Researcher: The target is a solute-binding protein family 3/N-terminal domain-containing protein, possibly one domain of it, with the sequence: MTFKLNRRTVVGAAILALAPVFSAHADALDDIKKRGTIRVGVLSELPPWGFVDASGKNVGYDVDVAELIGKKLGVKVELVSMNVAARIAQVMTGKVDVLAATMGMYPDRAKVVQFTKPYAALSIIVIAKKADNISKLEDLAGKKIGVTRAAAQDTAITQAAPAGATIQRFDDDAAVVQALLAGQVDVIGGNNTYLLNIKKAMPDSTFEQKVVINRQYMGVAMKPGQKEFNARLNQIIDEIKASGELNAISKKWTGQDLPELVTELPGVPFTVQ

The starting minibinder is: MKLDEIMKEAEEIFNKAKNGESVEEIQEEVADYPEDSVVGAYLIEEDGQRYLVLEFNLEGGVLDLNLVRVRAPVPKS

Modelled complex:
């Protein structure tokens, strides 16, 4: 509720109106329960996380998490689609109550929003045949490594590849996967969602994750200072992890078990202080 | 986006702030950018100085995995 300055209010209240601290207004949790609906920002064009399917509905990993949050809160879920650049502004202006929008948990972002515990991770990984003896980055020496040009895995593999590895760059993910299946490269760099596509294209193949190069954790984001709301959301995340529901979401959308999620991240508190 | 494309686009956006556009106006404008361009725009405050922070995916990224973050001071509001 905005306070509009007007001439009659200013005379008596201009000096004393600075005394009330409206930042002590009821926690968003109270407002959400009273309203009966949680408004959740989701992405519209980022499969498998948040996207619009052929029928025009918002779907994805993030959407399934949003629905579980609503269920655990006993409220309806209103999904608000958005582009990636809009995410922080939408929660900070109150257009949504939270973001379940593939929000990477970074210290600079944590200065502006409150994150929960992570509910997902995106991993940059090395993929190779089961029979290949690759357990660490040094084992890539002498290997021909395929990556999508300019993707996160290109940067990570280029920085981390040992001497004697050859990096071949392809124009898109499909080309990288085809190069692997055709034996044009020995291994590929990708993310943890690639394995579903490989299994779909060649169900009899033995390609698997070999090395995790880097992980980015995703958390639900909200306005700062929402102590009760933050605590309840963290509890919900713990509950859906313990029940196996979060793992089921991970299998559905990435084809893999939920990776180990950290209990702390430097510069990114999971709890309102 | 390639690094020099990122730096050129960041400078264009920072010049809007320098020329008097509010962070809110900039956020509304970049919200309509393609998803393979700006992936975040927000204000932080450090030691009394306000900064506009812009985030970009380096070369082909569509997720938050490999972000380039750039910042510039903006006038106090």
């Amino acid at each position: 509720m905005t306070f509009k300055l007007n001439r009659r209010t200013v005379v008596g209240a201009a000096i004393l109106a600075l005394a009330p601290v409206f930042s002590a207004h009821a926690d968003a949790l109270d407002d959400i329960k009273k309203r009966g609906t949680i408004r959740v920002g989701v992405l519209s064009e980022l499969p498998p996380w948040g996207f619009v399917d052929a029928s025009g509905k918002n779907v994805g990993y993030d959407v399934d998490v949003a629905e579980l949050i609503g269920k655990k809160l006993g409220v309806k879920v209103e999904l608000v689609s958005m582009n990636v650049a809009a995410r922080i502004a939408q929660v900070m202006t109150g257009k949504v109550d939270v973001l379940a929008a593939t929000m990477g948990m970074y210290p600079d972002r944590a200065k502006v929003v409150q994150f929960t515990k992570p509910y997902a991770a995106l991993s940059i990984i090395v993929i190779a045949k089961k029979a290949d003896n690759i357990s660490k980055l040094e084992d890539l020496a002498g290997k021909k490594i395929g990556v999508t040009r300019a993707a996160a895995q290109d940067t990570a593999i280029t920085q981390a590849a040992p001497a004697g590895a050859t990096i071949q760059r392809f124009d898109d993910d499909a080309a990288v996967v085809q190069a692997l299946l055709a034996g044009q490269v020995d291994v590929i760099g990708g993310n943890n969602t690639y394995l579903l596509n490989i299994k779909k294209a060649m169900p009899d193949s033995t390609f698997e994750q070999k090395v995790v190069i880097n992980r980015q954790y995703m958390g639900v984001a909200m306005k700062p200072g929402q102590k009760e709301f933050n605590a309840r959301l963290n509890q919900i995340i713990d509950e859906i992890k313990a029940s196996g529901e979060l793992n089921a979401i991970s299998k559905k959308w990435t084809g893999q078990d939920l990776p180990e999620l950290v209990t702390e991240l430097p510069g990114v508190p999971f709890t309102v202080q | 986006m390639k690094l020099d494309e990122i730096m050129k686009e960041a400078e264009e956006i920072f010049n809007k702030a320098k020329n008097g556009e509010s962070v809110e106006e900039i956020q509304e404008e970049v919200a309509d950018y393609p998803e393979d361009s700006v992936v975040g725009a927000y204000l932080i405050e450090e030691d009394g100085q306000r900064y506009l922070v812009l985030e970009f995916n380096l070369e082909g990224g569509v997720l938050d995995l490999n972000l380039v973050r750039v910042r510039a001071p903006v006038p106090k509001s």

Modeller: All structures and binding outcomes here are computed predictions, untested by experiment.

Researcher: The first trial changes the binder's Tyr33 to Lys and Leu65 to Gln. How does it fare?

Modeller: It ranks lower than the start. Binder position 33 only grazes the target's Asn83 either way. Leu65, in a loop, nestles against the target's Leu122, Ile124, Ala152 and Gln216. Gln gains a backbone hydrogen bond to Gln216 but keeps only the packing against Leu122, so lost hydrophobic contact is the likely cost.

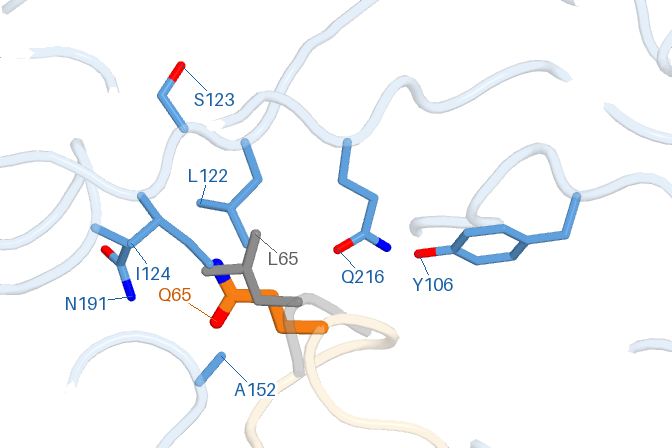
Leu65 to Gln near the target's Leu122, Ile124 and Gln216, with the old side chain gray, the new one orange and target residues blue. These views use one predicted model apiece and draw its polar contacts as dashes; the discussion ignores those that don't recur across predictions.

Researcher: What about Val30 to Phe with Ile44 to Asp?

Modeller: Predicted binding is reduced. Helix position 30 stays peripheral. On the first strand, Asp44 replaces packing against the target's Lys111 with a salt bridge, while the binder's Glu46 loses its own bridge to that lysine. The new charge may merely displace an existing pairing.

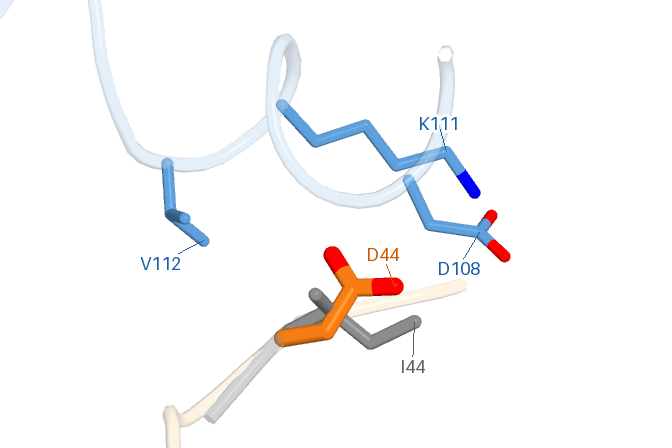
Ile44 to Asp beside the target's Asp108, Lys111 and Val112.

Researcher: And Glu35 to Arg, Gly40 to Trp, Leu43 to Val and Arg69 to Trp together?

Modeller: That scores far below the start, with no reliable bound structure. Binder Arg69 originally lies against the target's Tyr106 and Asp108, and Gly40 sits near the target's Ala85. A bulky tryptophan could disrupt either spot, but no single substitution can be blamed.

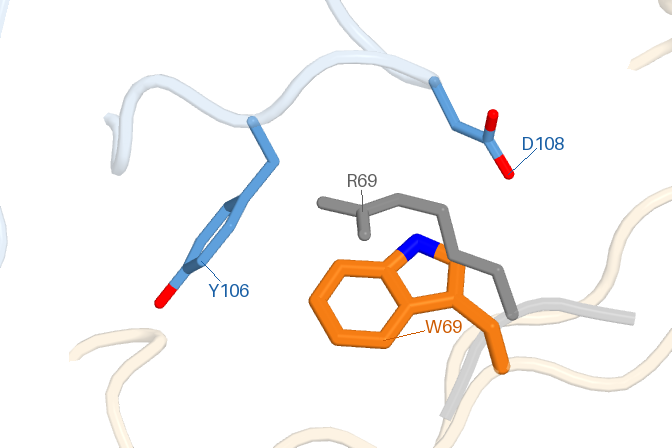
Arg69 to Trp with the target's Tyr106 and Asp108.

Researcher: Suppose Val30 goes to Lys and Tyr42 to Leu?

Modeller: The pair is expected to reduce affinity sharply, and the binder's placement becomes uncertain. Val30 hardly reaches the target, whereas the first strand's Tyr42 spans the target's Ile88, Asp108, Arg109 and Val112. Leucine probably cannot cover the same surface as that ring.

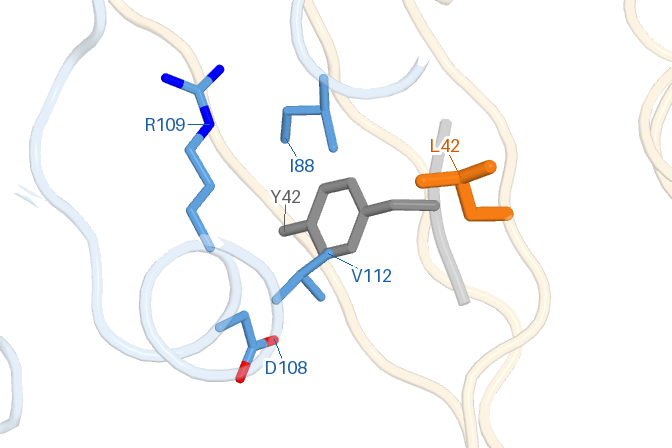
Tyr42 to Leu, laid onto the earlier pose, among the target's Ile88, Asp108, Arg109 and Val112.

Researcher: How do Ala31 to Asn and Glu59 to His compare?

Modeller: Predicted binding is essentially unchanged, so the start stays. Helix position 31 loses a backbone hydrogen bond to the target's Asn83 and contact with Ala86. Loop residue His59 still rests on the target's Ala150 but drops a backbone bond to Ala151. These contacts appear dispensable.

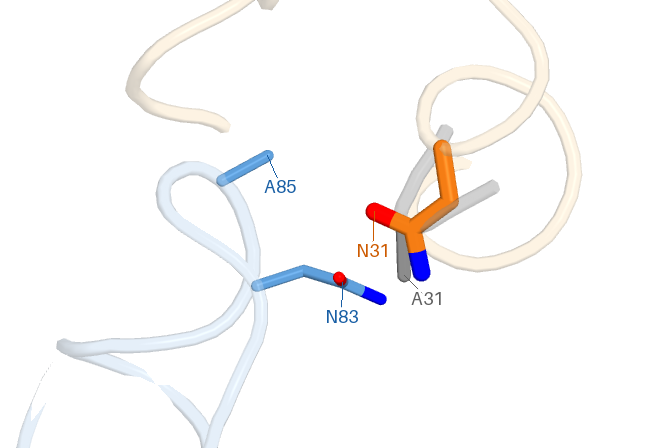
Ala31 to Asn near the target's Asn83 and Ala85, with the old binder laid onto the new pose.

Researcher: What happens with Glu55 to Met and Asp64 to Glu?

Modeller: The design ranks far lower and has no dependable docking. Glu55, on the second strand, forms a salt bridge with the target's Arg109. Loop residue Asp64 pairs with the target's Arg87 and Arg109 and hydrogen-bonds to the Gly104 backbone. Methionine removes a charge, and the longer glutamate may fit that network poorly; either could be responsible.

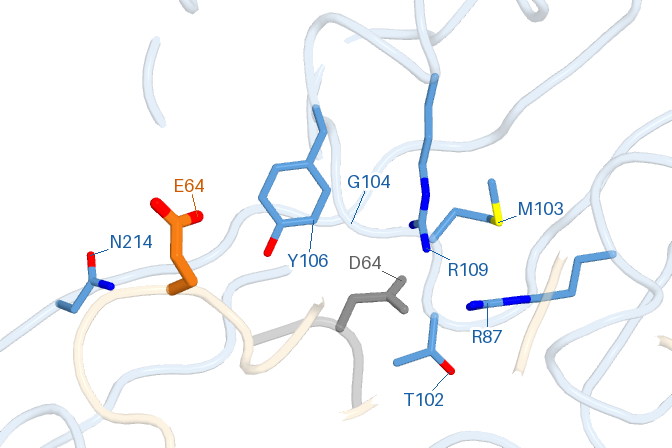
Asp64 to Glu, laid onto the earlier pose, near the target's Arg87, Gly104 and Arg109.

Researcher: And Leu67 to Gly with Arg69 to Ile?

Modeller: This scores below the start. Both third-strand residues originally lean on the target's Tyr106. Gly67 makes no lasting contact, Ile69 only brushes Tyr106 and Asp108, and the binder shifts. Uncovering the tyrosine plausibly hurts, and glycine may also loosen the strand.

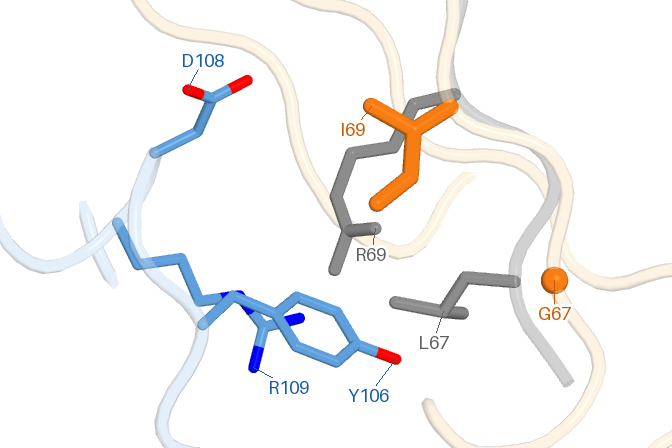
Arg69 to Ile and Leu67 to Gly by the target's Tyr106, Asp108 and Arg109.

Researcher: What of Ala41 to Leu, Leu43 to Pro, Glu46 to Asp and Leu63 to Met?

Modeller: They rank about level with the start and are not kept. Binder positions 41 and 43 remain marginal, and Asp46 preserves the salt bridge to the target's Lys111. In the loop, Met63 adds the target's Leu43 and Val84 to existing contacts with its Leu46 and Thr102. The wider contact brings no net predicted gain in this combination.

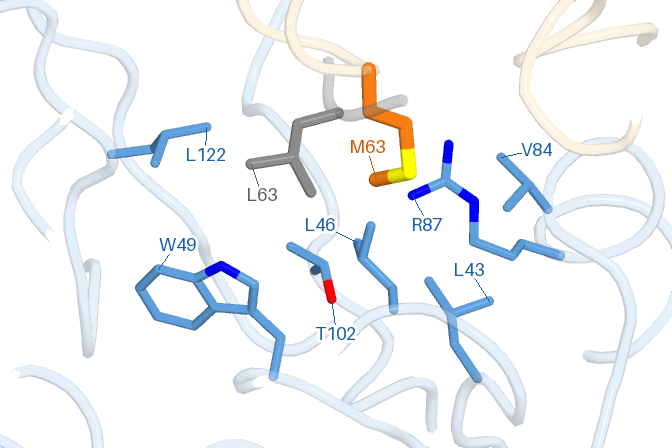
Leu63 to Met among the target's Leu43, Leu46, Val84 and Thr102.

Researcher: How about Ala41 to Val and Leu43 to Glu?

Modeller: Predicted binding is improved, making this the best design so far. The contacts explain little: these first-strand positions only skim the target's Ala85 and Val112, before and after, and the binder's Glu35 gains some contact with the target's Glu45. Valine favors strands, so an effect on the binder's fold is possible.

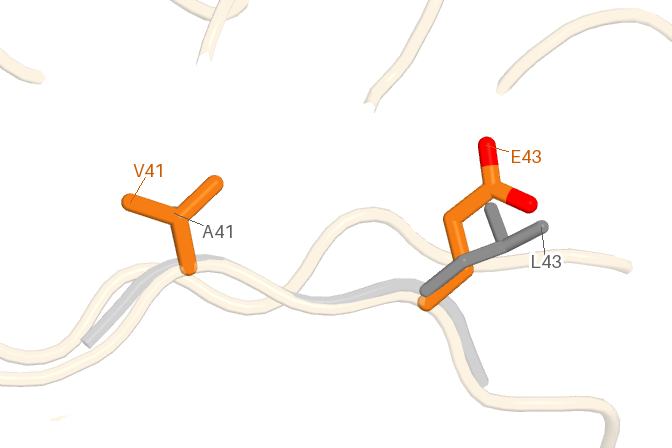
Leu43 to Glu and Ala41 to Val, with no target residue close enough to be drawn.

Researcher: On that background, what do Ile44 to Leu and Glu59 to Arg do?

Modeller: They are expected to reduce affinity. Leu44 keeps contact with the target's Asp108 and Lys111 and adds Val112. Arg59 leaves the target's Ala150 to hydrogen-bond with the Asp171 backbone. The contacts offer no clear cause for the decline.

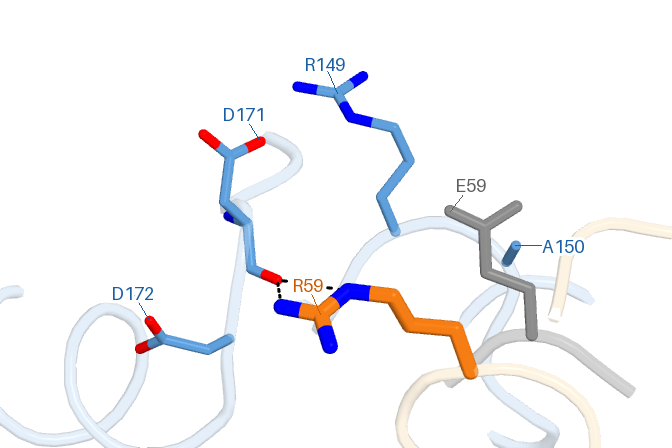
Glu59 to Arg near the target's Ala150, Asp171 and Asp172.

Researcher: And Glu35 to Val, Glu59 to Lys, Leu63 to Pro and Asn66 to Asp?

Modeller: This set ranks higher, and all four loop substitutions carry forward. Val35 removes a negative charge beside the target's Glu45 and settles against Val84. Pro63 keeps contact with the target's Leu46 and exchanges Thr102 for Val84. Lys59 lies loosely near the target's Asp171 and Asp172, while Asp66 hydrogen-bonds to its Ala152 backbone despite nearby Asp173. Less repulsion at Glu45 and nonpolar cover for Val84 could explain the gain, though neither is isolated.

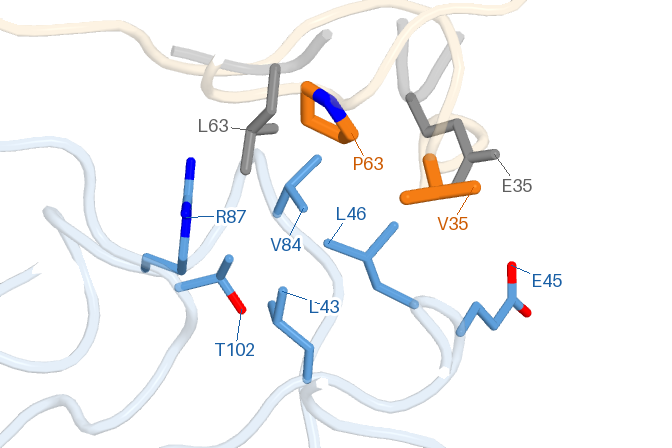
Leu63 to Pro and Glu35 to Val around the target's Glu45, Leu46 and Val84.

Researcher: What follows from Ile44 to Arg and Pro63 to Ala?

Modeller: Predicted binding is greatly reduced against the new best design so far. Arg44 bridges to the target's Asp108 but puts positive charge beside Lys111, which loses its bridge to the binder's Glu46. Ala63 largely withdraws from the target's Leu46 and Val84. Both repulsion and lost packing may contribute.

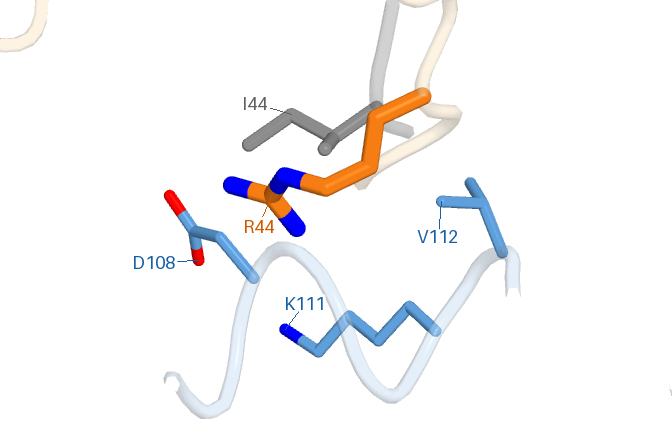
Ile44 to Arg beside the target's Asp108, Lys111 and Val112.

Researcher: What about Val39 to Leu with Glu46 to Leu?

Modeller: These first-strand substitutions are expected to enhance affinity, and both join the best design so far. Leu39 keeps the backbone hydrogen bond to the target's Arg87 and reaches Val84. Leu46 gives up the salt bridge to the target's Lys111 but still rests against it, without placing an acid near Asp108. The binder's Leu65 also gains contact with the target's Tyr106, Ser123 and Gln216. Better packing and less repulsion seem to outweigh the lost bridge.

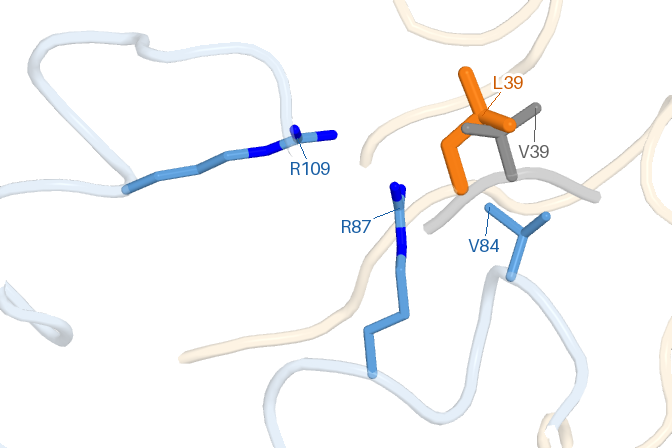
Val39 to Leu near the target's Val84, Arg87 and Arg109.

Researcher: And Gln27 to Arg, Leu46 to Tyr, Asp64 to Val and Leu67 to Gln?

Modeller: They score far below the best design so far, and the binder moves. Arg27 and Tyr46 keep the contacts with the target's Ala89 and Lys111 respectively, and Gln67 adds a hydrogen bond to its Tyr106. Val64 touches the target's Thr102 and Met218 but forfeits the salt bridges to Arg87 and Arg109 and the bond to Gly104. That loss is the leading suspect.

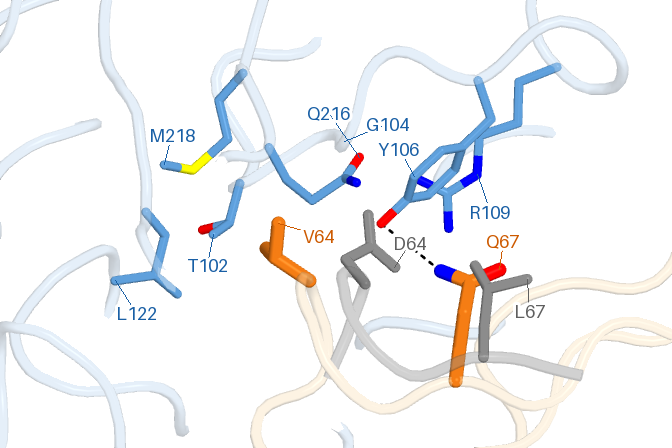
Asp64 to Val and Leu67 to Gln near the target's Thr102, Tyr106, Arg109 and Met218.

Researcher: How do Asn19 to Leu and Leu65 to Asn fare?

Modeller: They rank much lower. Position 19, in the binder's first helix, has no persistent target contact either way. Asn65 still meets the target's Leu122, Ile124 and Gln216, but loses Ser123, Asn214 and the backbone bond to Tyr106. As with glutamine, a polar amide seems a poor match for this partly hydrophobic patch.

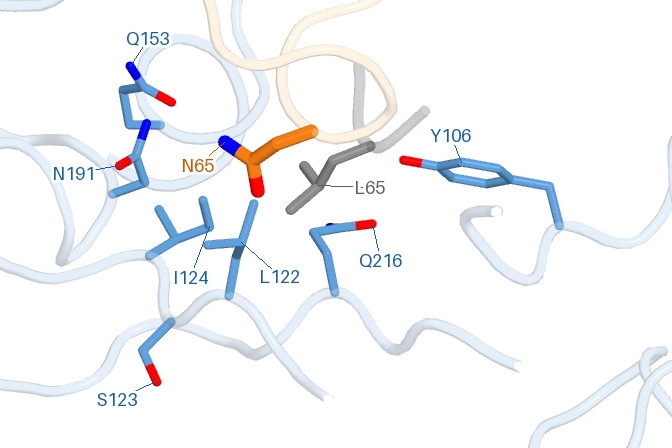
Leu65 to Asn among the target's Tyr106, Leu122, Ile124 and Gln216.

Researcher: What about Gly60 to Lys and Leu67 to Tyr?

Modeller: A large drop in affinity is predicted. Lys60 loses glycine's faint contact with the target's Arg149 and Ala151. Tyr67 still lies against the target's Tyr106, but the binder shifts and its Leu65 loses the backbone bond to that residue. The loop may need glycine's flexibility, or the larger ring may displace it.

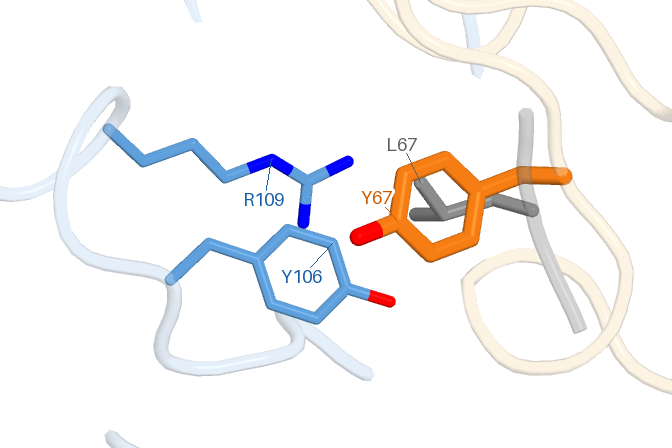
Leu67 to Tyr beside the target's Tyr106 and Arg109.

Researcher: And Glu55 to Gln with Gly60 to Asn?

Modeller: Predicted binding is strongly reduced, with no trustworthy placement. Neutral glutamine cannot form Glu55's salt bridge to the target's Arg109, echoing the methionine variant. Gly60 is also replaced again, so the two effects remain entangled.

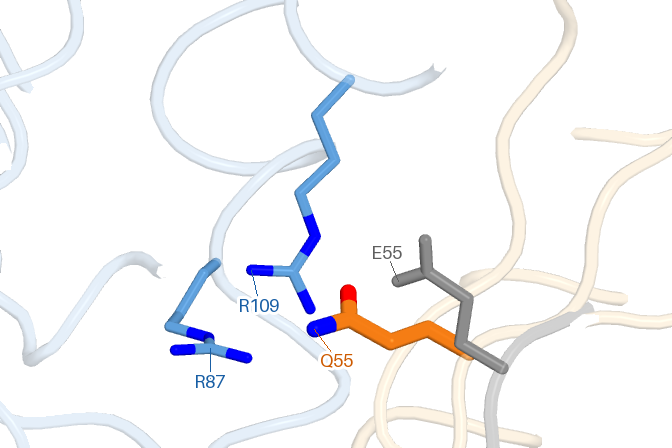
Glu55 to Gln, laid onto the earlier pose, near the target's Arg87 and Arg109.

Researcher: Which design is best overall?

Modeller: The one carrying Glu35 to Val, Val39 to Leu, Ala41 to Val, Leu43 to Glu, Glu46 to Leu, Glu59 to Lys, Leu63 to Pro and Asn66 to Asp. It ranks far higher than the start, with a confidently predicted interface. Its sequence is: MKLDEIMKEAEEIFNKAKNGESVEEIQEEVADYPVDSVLGVYEIELDGQRYLVLEFNLKGGVPDLDLVRVRAPVPKS

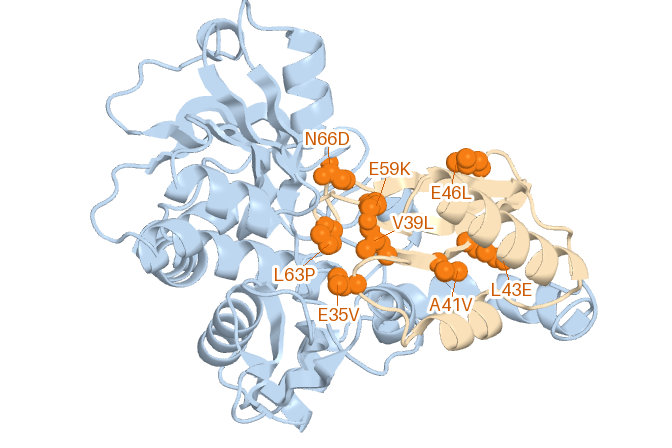
The whole final complex, with the target pale blue, the binder pale orange and side chains that differ from the start as orange spheres.

Researcher: So what does this target want from a binder?

Modeller: The predictions favor acids facing its arginines: binder Asp64 for Arg87 and Arg109, and Glu55 for Arg109. Around these they favor mostly nonpolar packing. Binder Tyr42 covers the target's Ile88 and Val112, Leu65 covers Leu122 and Ile124, and Leu67 and Arg69 rest on Tyr106. Binder Val35, Leu39 and Pro63 suit the patch formed by the target's Val84 and Leu46. Where the target's Asp108 and Lys111 put opposite charges close together, binder Ile44 and Leu46 appear to fit well.

Designs rank lower when they neutralize Glu55, alter Asp64, shrink Tyr42, make Leu65 polar, put a charge at 44, put alanine at 63, or replace Gly60 or Leu67. Every trial combines substitutions, so these preferences are inferences, but a new salt bridge or hydrogen bond is no guarantee of better predicted binding.